User: The target is the protein component of ribonuclease P from Micrococcaceae, part of the enzyme that trims precursor tRNA.

Target: MLPKSQRLRLAQDLTATVRSGVRSGRRNVVLYARLRNDDVQGDRFGFIVSKAVGNAVHRNLTKRRMREISRILRTEDGNIDYVLRALPGAAELPWTELNRQIIGAHQSVLRKVQDSRA

Starting minibinder: QRLRRLYRVVMVEGGFLLKVVRRGRLVAYEMPPPSKGPSPPKKVAEFDTSSREGYERARRYLLSLIRRYRRRSPEAYRLFREVLRILEEMYREQ

In silico complex, binder last:
């Protein structure tokens, strides 16, 4: 199950990424990123979709869309944990706008991670 | 690791995403048009740029994108040229 090695699964890893990571926000999403200090290779993505985004159908769709985009963004030899948080309005976005917001936020956090390292 | 070598380009007009991968790959995705259903970005091209043949095909592909977008989008034109420069540099350094 190769996709599971790419996911943040433990609540403590999600919390650490949100609490201690760099962040970049857009109108309908926030992306957090944290550089890992372990020997496991590969970027990992976790997702937060609160009830404020909508009903269960809307939340599940939003999470699925964010997961698809994350598969494109991750690198196999990276070591960054990411958390994508959906904000109100995310479920109503066209694919192109959701992608633009997430990709823009991703570029921003990569720059911030690079600036915070030696 | 040099994170900037993982390069991505998003085209507002056409919804294009290019991914230059550190291990000698160029992958291109098209965003689906706005539509009724959810559709993920679709891979439309992939090149193994660690080989001479694959690198030359990737370079030709990027040149075709540069030509197509030269008058349509100055931003896309510059980004595709930047991706081409990065690809050429990575190929020289391997």
């Amino acid at each position: 199950m190769l996709p599971k090695s790419q996911r943040l699964r433990l609540a403590q890893d999600l919390t650490a990424t949100v609490r201690s990571g760099v962040r970049s926000g857009r109108r309908n999403v926030v992306l957090y990123a944290r550089l890992r200090n372990d020997d496991v290779q590969g970027d990992r993505f976790g997702f937060i979709v609160s009830k404020a985004v909508g009903n269960a159908v809307h939340r599940n769709l939003t999470k699925r869309r964010m997961r698809e985009i994350s598969r494109i963004l991750r690198t196999e030899d990276g070591n960054i944990d990411y958390v994508l948080r959906a904000l109100p309005g995310a479920a109503e976005l066209p694919w192109t706008e959701l992608n633009r917001q997430i990709i823009g936020a991703h570029q921003s956090v990569l720059r911030k991670v690079q600036d915070s390292r030696a | 690791q040099r994170l900037r070598r993982l390069y991505r380009v998003v085209m507002v007009e056409g919804g294009f995403l290019l991914k230059v991968v550190r291990r000698g790959r160029l992958v291109a995705y098209e965003m689906p048009p706005p539509s009724k259903g959810p559709s993920p970005p679709k891979k439309v091209a992939e090149f193994d740029t660690s080989s001479r043949e694959g690198y030359e095909r990737a370079r030709r592909y990027l040149l075709s994108l540069i030509r197509r977008y030269r008058r349509r989008s100055p931003e896309a034109y510059r980004l595709f040229r930047e991706v081409l420069r990065i690809l050429e540099e990575m190929y020289r350094e391997q």

What is the site like?

Model: It is mostly helical, spanning target L61 to T75 and W95 to Q114, with hydrophobic residues among polar ones. All structures and outcomes here are model predictions, untested by experiment. Mutated positions are the binder's; the residues they touch are the target's.

User: The first round is Y7Q+P38D+Y61F, in a strand, loop and helix of a binder with no reliable placement yet. How would binding shift?

Model: It would probably strengthen greatly, making this the current lead. D38 lies against P94 and W95, hydrogen-bonding to W95's backbone, and may anchor the loop. Q7 grazes T75 and D77; F61 makes no lasting contact.

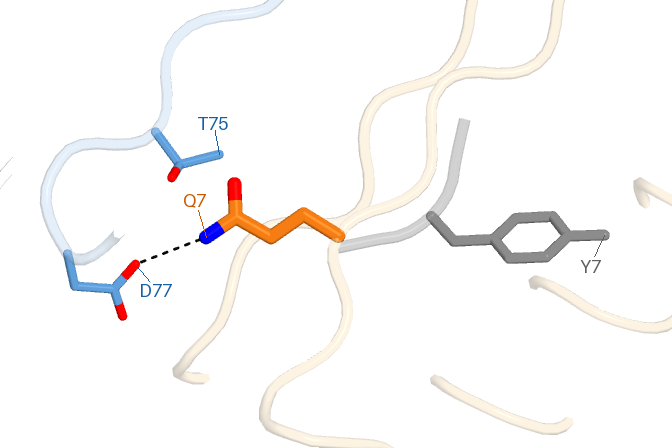
Y7Q near target T75 and D77, with the old binder overlaid on the new pose (old side chain gray, new orange, target blue). In every panel, a dashed line is a polar contact in that particular model; the discussion ignores those that don't recur across predictions.

User: Q7M+D38E changes that grazing glutamine and the aspartate beside W95. Improvement or regression?

Model: A predicted regression. M7 reaches L73 and H106, and E38 forms a salt bridge with R65, but position 38 loses its bond to W95's backbone. The shorter aspartate may fit better.

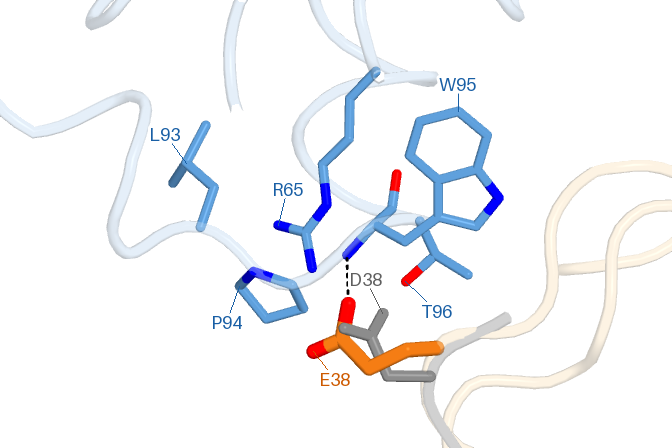
D38E beside target R65, P94 and W95.

User: In R5L+L17I, loop residue R5 has no stable partner and strand residue L17 touches I103. Is this predicted to bind better?

Model: Yes, and it becomes the current lead. The binder repositions: I17 meets both I72 and I103, L5 brushes Q114, and binder Q7 bonds to L73's backbone. Branched isoleucine may suit the strand and its hydrophobic partners.

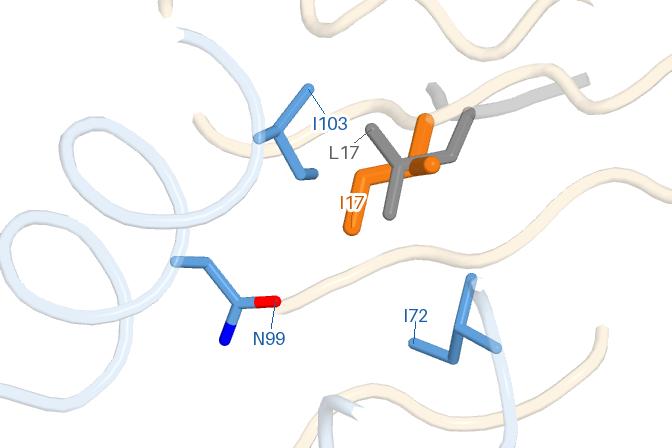
L17I beside target I72 and I103.

User: L5 brushes Q114, while strand residue M11 rests on T96, N99, R100 and I103. What would L5M+M11S do?

Model: Binding would likely weaken. M5 moves to T75, and S11 keeps only I103, probably being too short to cover that helix face.

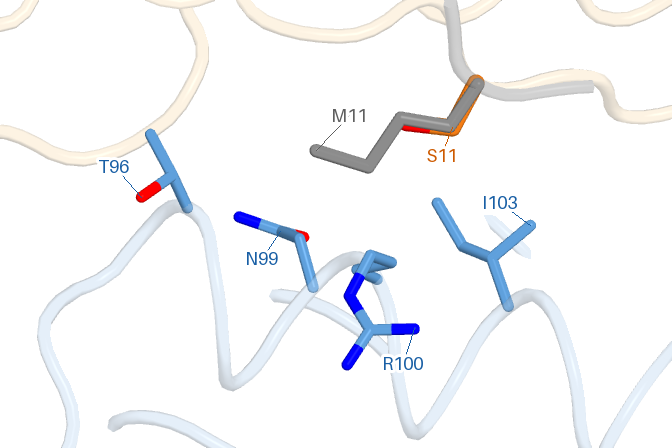
M11S facing target T96, N99, R100 and I103.

User: Strand residue K19 bonds to the backbone of I72 and R74, Y29 touches I72, and P40 touches W95. Is K19A+Y29W+P40L a gain or a loss?

Model: A large predicted loss, with no dependable docking. Alanine cannot replace lysine's hydrogen bonds, though the other mutations may contribute.

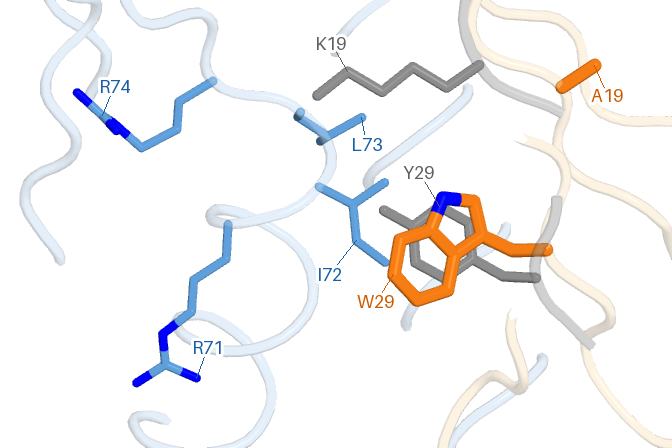
K19A and Y29W near target I72 and R74.

User: V10P+K19Y+D38G replaces a valine grazing Q107, that same lysine, and the aspartate at W95. Is it predicted to be better?

Model: No, far worse, and its placement is uncertain. Two hydrogen-bonding side chains are replaced, and proline may disrupt the strand.

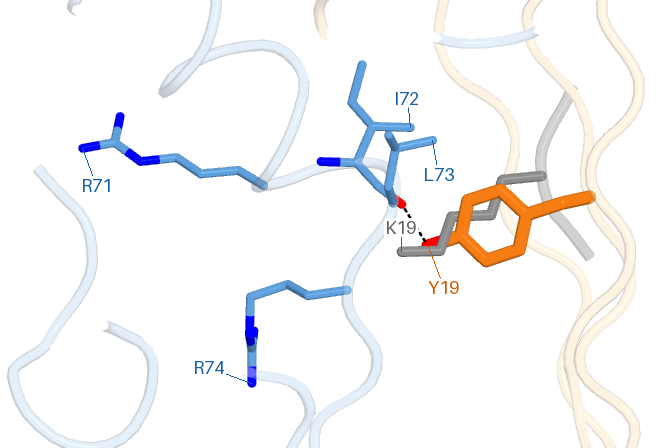
K19Y near target I72, L73 and R74.

User: L3 touches Q114, and K19 holds the backbone around I72. How would binding respond to L3P+K19Y?

Model: It would likely weaken. Neither new residue keeps a partner, and binder I17 leaves I72. Tyrosine probably cannot mimic lysine's flexible reach to backbone carbonyls.

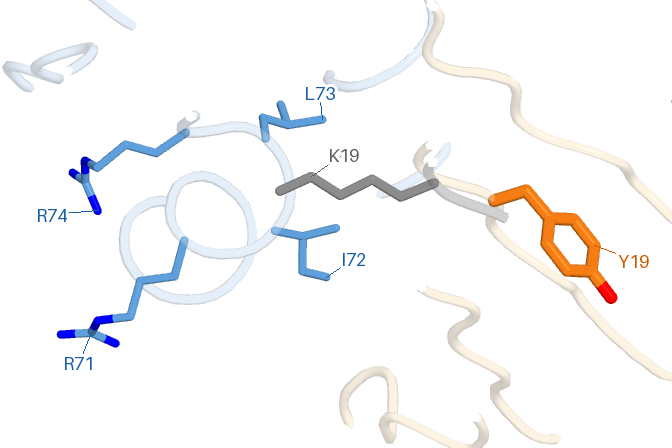
K19Y beside target R71, I72 and R74.

User: K19F+D38N alters the backbone-binding residues at I72 and W95. Improvement or regression?

Model: A large predicted regression, without a reliable pose. Phenylalanine's side chain cannot hydrogen-bond, and asparagine removes the aspartate's charge; either could matter.

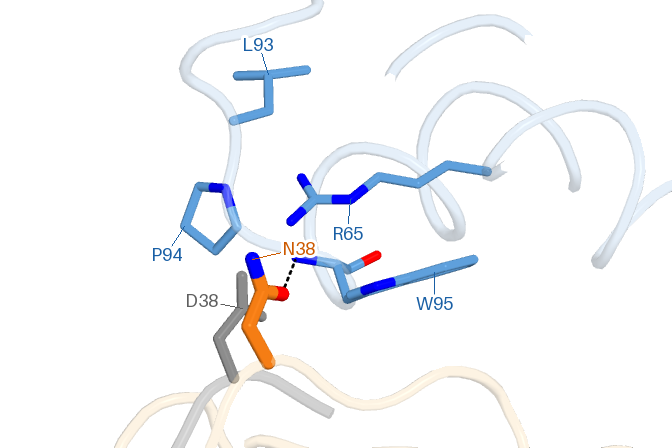
D38N near target R65, P94 and W95.

User: L6 grazes D77 and G78, V10 grazes Q107, I17 touches I72 and I103, and S39 grazes W95. Is L6F+V10N+I17L+S39L predicted to be the better binder?

Model: No, worse. L17 keeps both partners, but the binder shifts and its Q7 loses the bond to L73. The cost may lie in that shift.

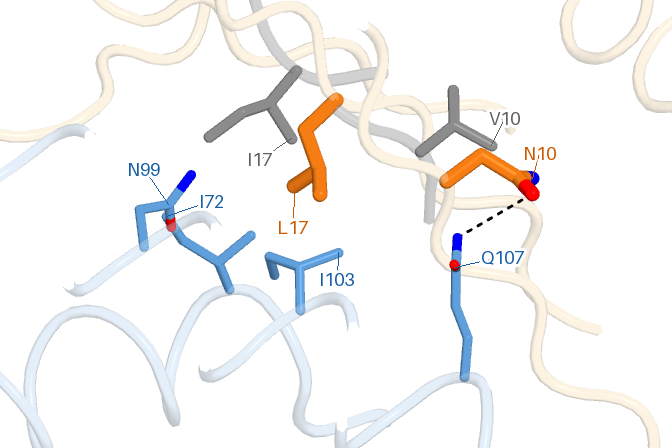
I17L and V10N near target I72, I103 and Q107.

User: L3 touches Q114, V10 skims Q107, and P40 touches W95. What would L3E+V10Y+P40L do?

Model: Binding would probably weaken sharply. E3 and Y10 find no partners, L40 moves to E68, and binder D38 leaves P94 and W95. Proline may help shape that loop.

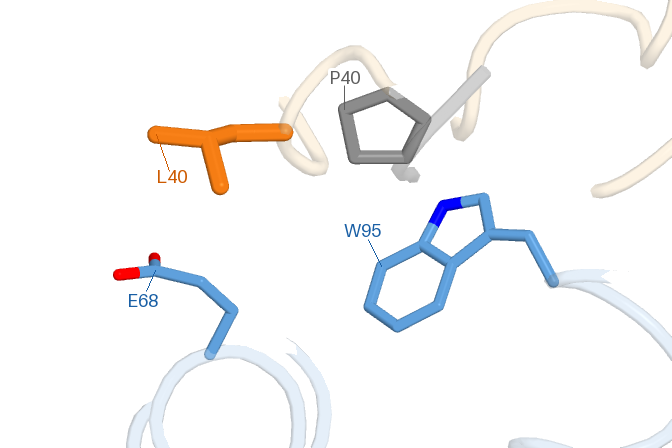
P40L near target E68 and W95.

User: L5 skims Q114, Q7 bonds to L73, I17 touches I72 and I103, and D38 bonds to W95. Is L5R+Q7A+I17L+D38P a step forward or back?

Model: A large step back in the predictions, with no settled placement. It undoes several retained mutations and removes hydrogen-bonding side chains at 7 and 38, a plausible cause.

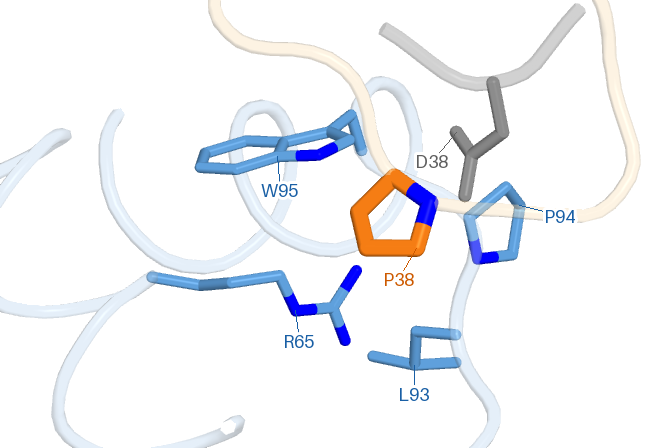
D38P near target P94 and W95, with the variant overlaid on the earlier pose.

User: R4 skims Q114, L6 skims D77 and G78, M11 covers T96, N99, R100 and I103, and V27 has no stable partner. Is R4N+L6N+M11Q+V27S predicted to bind better?

Model: Yes, and it becomes the current lead. Q11 bonds to T96's backbone and N4 rests against Q114, while N6 and S27 stay free. The pose adjusts, bringing binder L5 onto L110 and R8 into a hydrogen bond with Q107. These polar pairings may help, though no mutation is isolated.

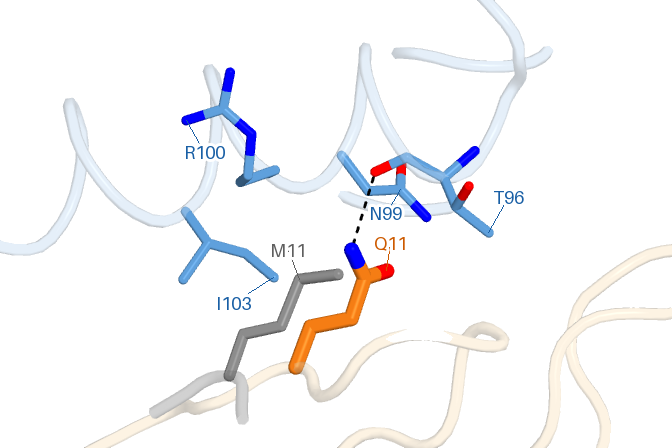
M11Q facing target T96, N99, R100 and I103.

User: N4 touches Q114, L5 touches L110 and Q114, and I17 now touches just I72. How would N4E+L5A+I17L shift binding?

Model: It would probably not shift, so the lead stays. E4 loses Q114, but A5 keeps L110 and L17 keeps I72. Binder M31 gains E68 and I69, perhaps compensating.

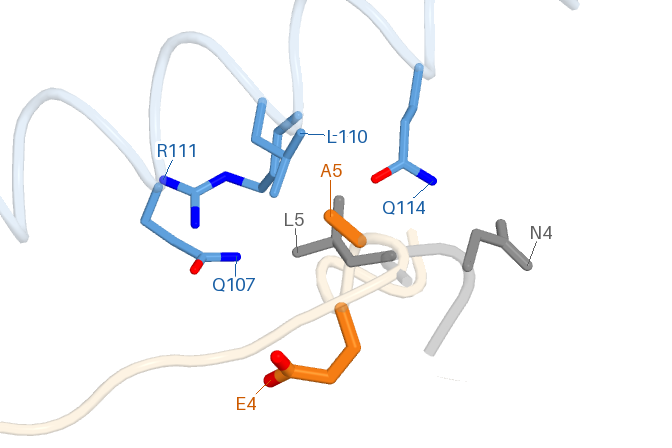
L5A and N4E near target L110 and Q114.

User: Q11 bonds to T96, Y29 touches I72, P40 skims R64 and E68, and P41 sits against E68, I72 and W95. Is Q11F+Y29E+P40Y+P41E an improvement?

Model: It is a large predicted regression, with no trustworthy pose. Glutamates beside hydrophobic I72 and acidic E68 are plausibly unfavorable, and phenylalanine cannot make glutamine's bond.

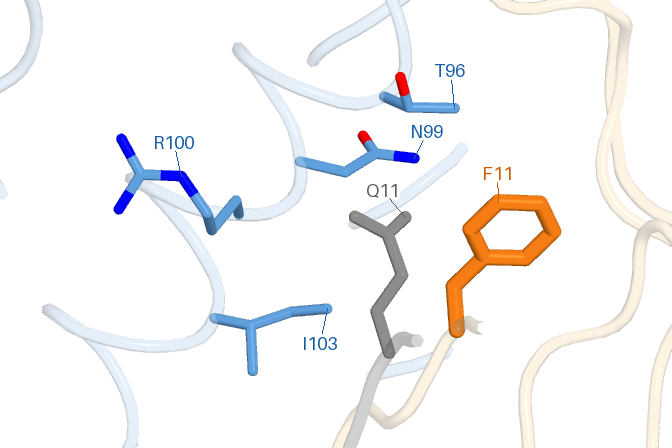
Q11F near target T96 and R100, with the variant overlaid on the earlier pose.

User: N4 and L5 touch Q114, Q7 bonds to L73, and V9 touches L73 and I103. Is N4Y+L5Y+Q7Y+V9L predicted to be better?

Model: No, far worse. Y5 retains Q114, but Y7 loses contact, and Y4 and L9 only graze R117 and Q107. The combined bulk may displace the strand.

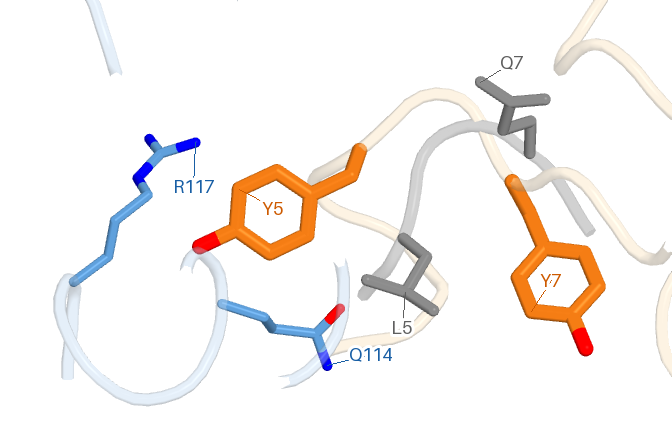
L5Y and Q7Y with target Q114 and R117, the old binder overlaid on the new pose.

User: Q7, R8, Q11 and K19 hydrogen-bond to L73, Q107, T96 and the I72 region, respectively. What would Q7Y+R8W+Q11S+K19Y do?

Model: Binding would likely weaken greatly. In a shifted pose, Y7 bonds to I103, H106 and Q107, but the other new residues lose their partners. One well-connected residue apparently cannot replace widely spaced anchors.

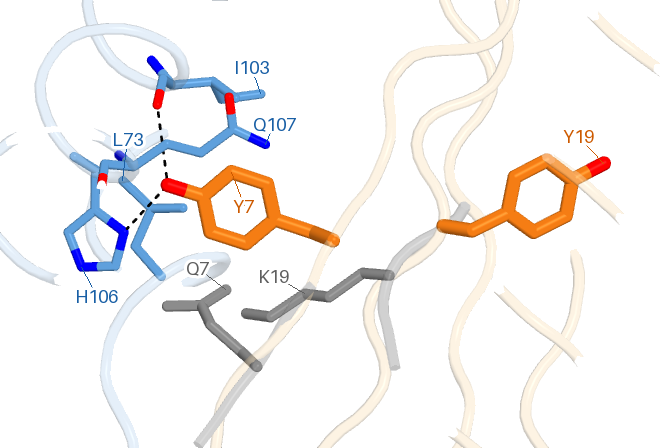
Q7Y and K19Y with target L73, I103, H106 and Q107, the old binder overlaid on the new pose.

User: Q1 bonds to R111, N4 touches Q114, Q7 bonds to L73, and P41 touches E68, I72 and W95. Is Q1L+N4L+Q7F+P41M a gain or a loss?

Model: Neither; it is predicted on par, and the lead stays. L4 covers L110, R111 and Q114, F7 lies against T75, H106 and L110, and M41 adds I69. This packing may offset the hydrogen bonds lost at binder positions 1, 7 and 8.

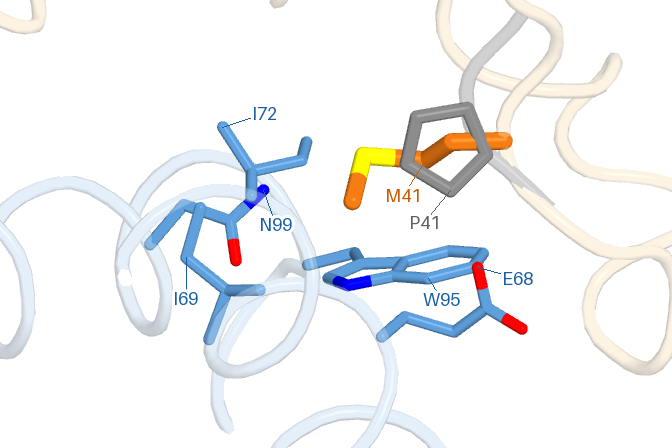
P41M among target E68, I69, I72 and W95.

User: N4 touches Q114, and R8 bonds to Q107. Is N4S+R8N predicted to bind better?

Model: No, far worse. The binder shifts, S4 lands by G78, and N8 loses Q107. Asparagine may be too short, though the preceding round loses that bond without a net cost.

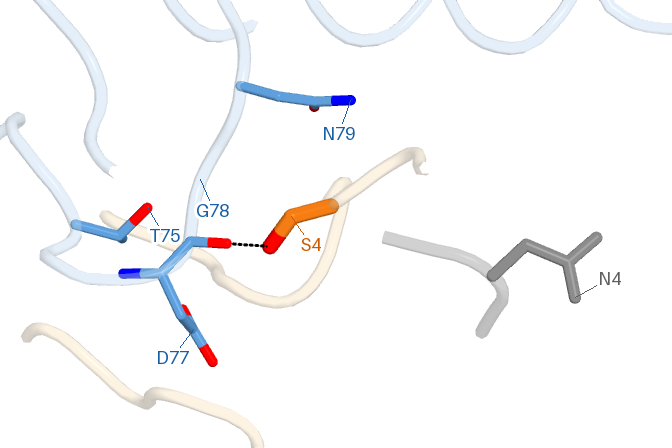
N4S near target D77 and G78, with the old binder overlaid on the new pose.

User: R8 bonds to Q107, and K19 to the backbone of I72 and R74. How would R8A+K19E shift binding?

Model: It would probably weaken greatly. A8 loses contact and E19 merely grazes I72, likely because a carboxylate cannot donate hydrogen bonds to backbone carbonyls.

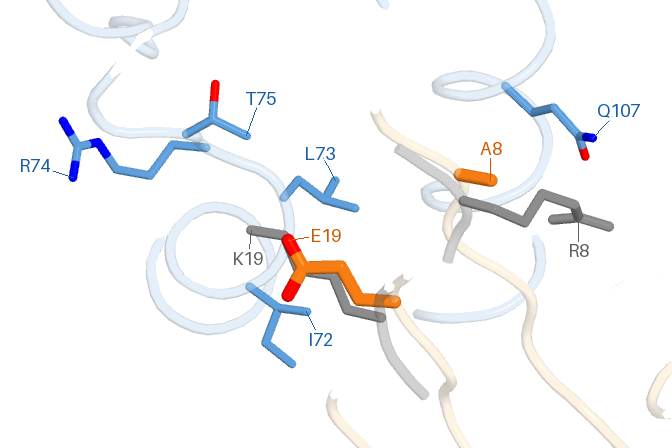
K19E and R8A near target I72, R74 and Q107.

User: Which design is best overall?

Model: The lead from round twelve, predicted to bind far better than the start, with a confidently modelled interface. It carries Y7Q+P38D+Y61F, R5L+L17I and R4N+L6N+M11Q+V27S.

Final sequence: QRLNLNQRVVQVEGGFILKVVRRGRLSAYEMPPPSKGDSPPKKVAEFDTSSREGYERARRFLLSLIRRYRRRSPEAYRLFREVLRILEEMYREQ

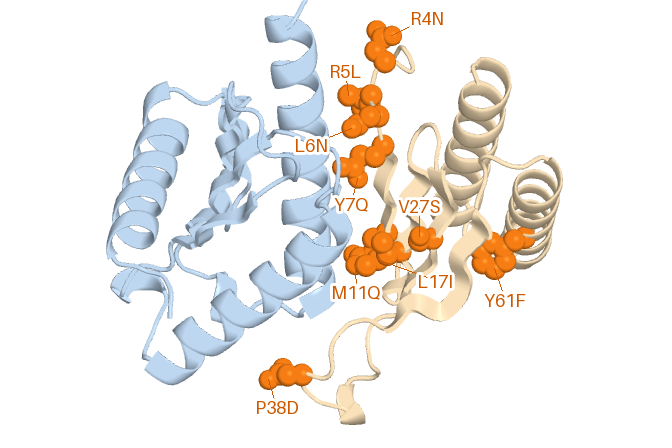
The final complex, with the target pale blue, the binder pale orange, and side chains differing from the start as orange spheres.

User: What does this target want from a binder?

Model: The predictions favor hydrophobic packing ringed by hydrogen bonds. Binder V9, I17 and Y29 cover target I72, L73 and I103, while M31, P32 and P41 meet W95 and L5 meets L110. Around these, the favored residues are lysine at 19 for the backbone of I72 and R74, glutamines at 7 and 11 for the backbone of L73 and T96, arginine at 8 for Q107, and aspartate at 38, which ends up using its backbone to bond with R64.

Positions 4, 5, 7, 17 and 41 tolerate some substitutions. The predictions argue against replacing K19, R8, D38 or P40, crowding the first strand with bulky residues, or putting acids beside I72. Since mutations always come in groups, each individual preference remains an inference.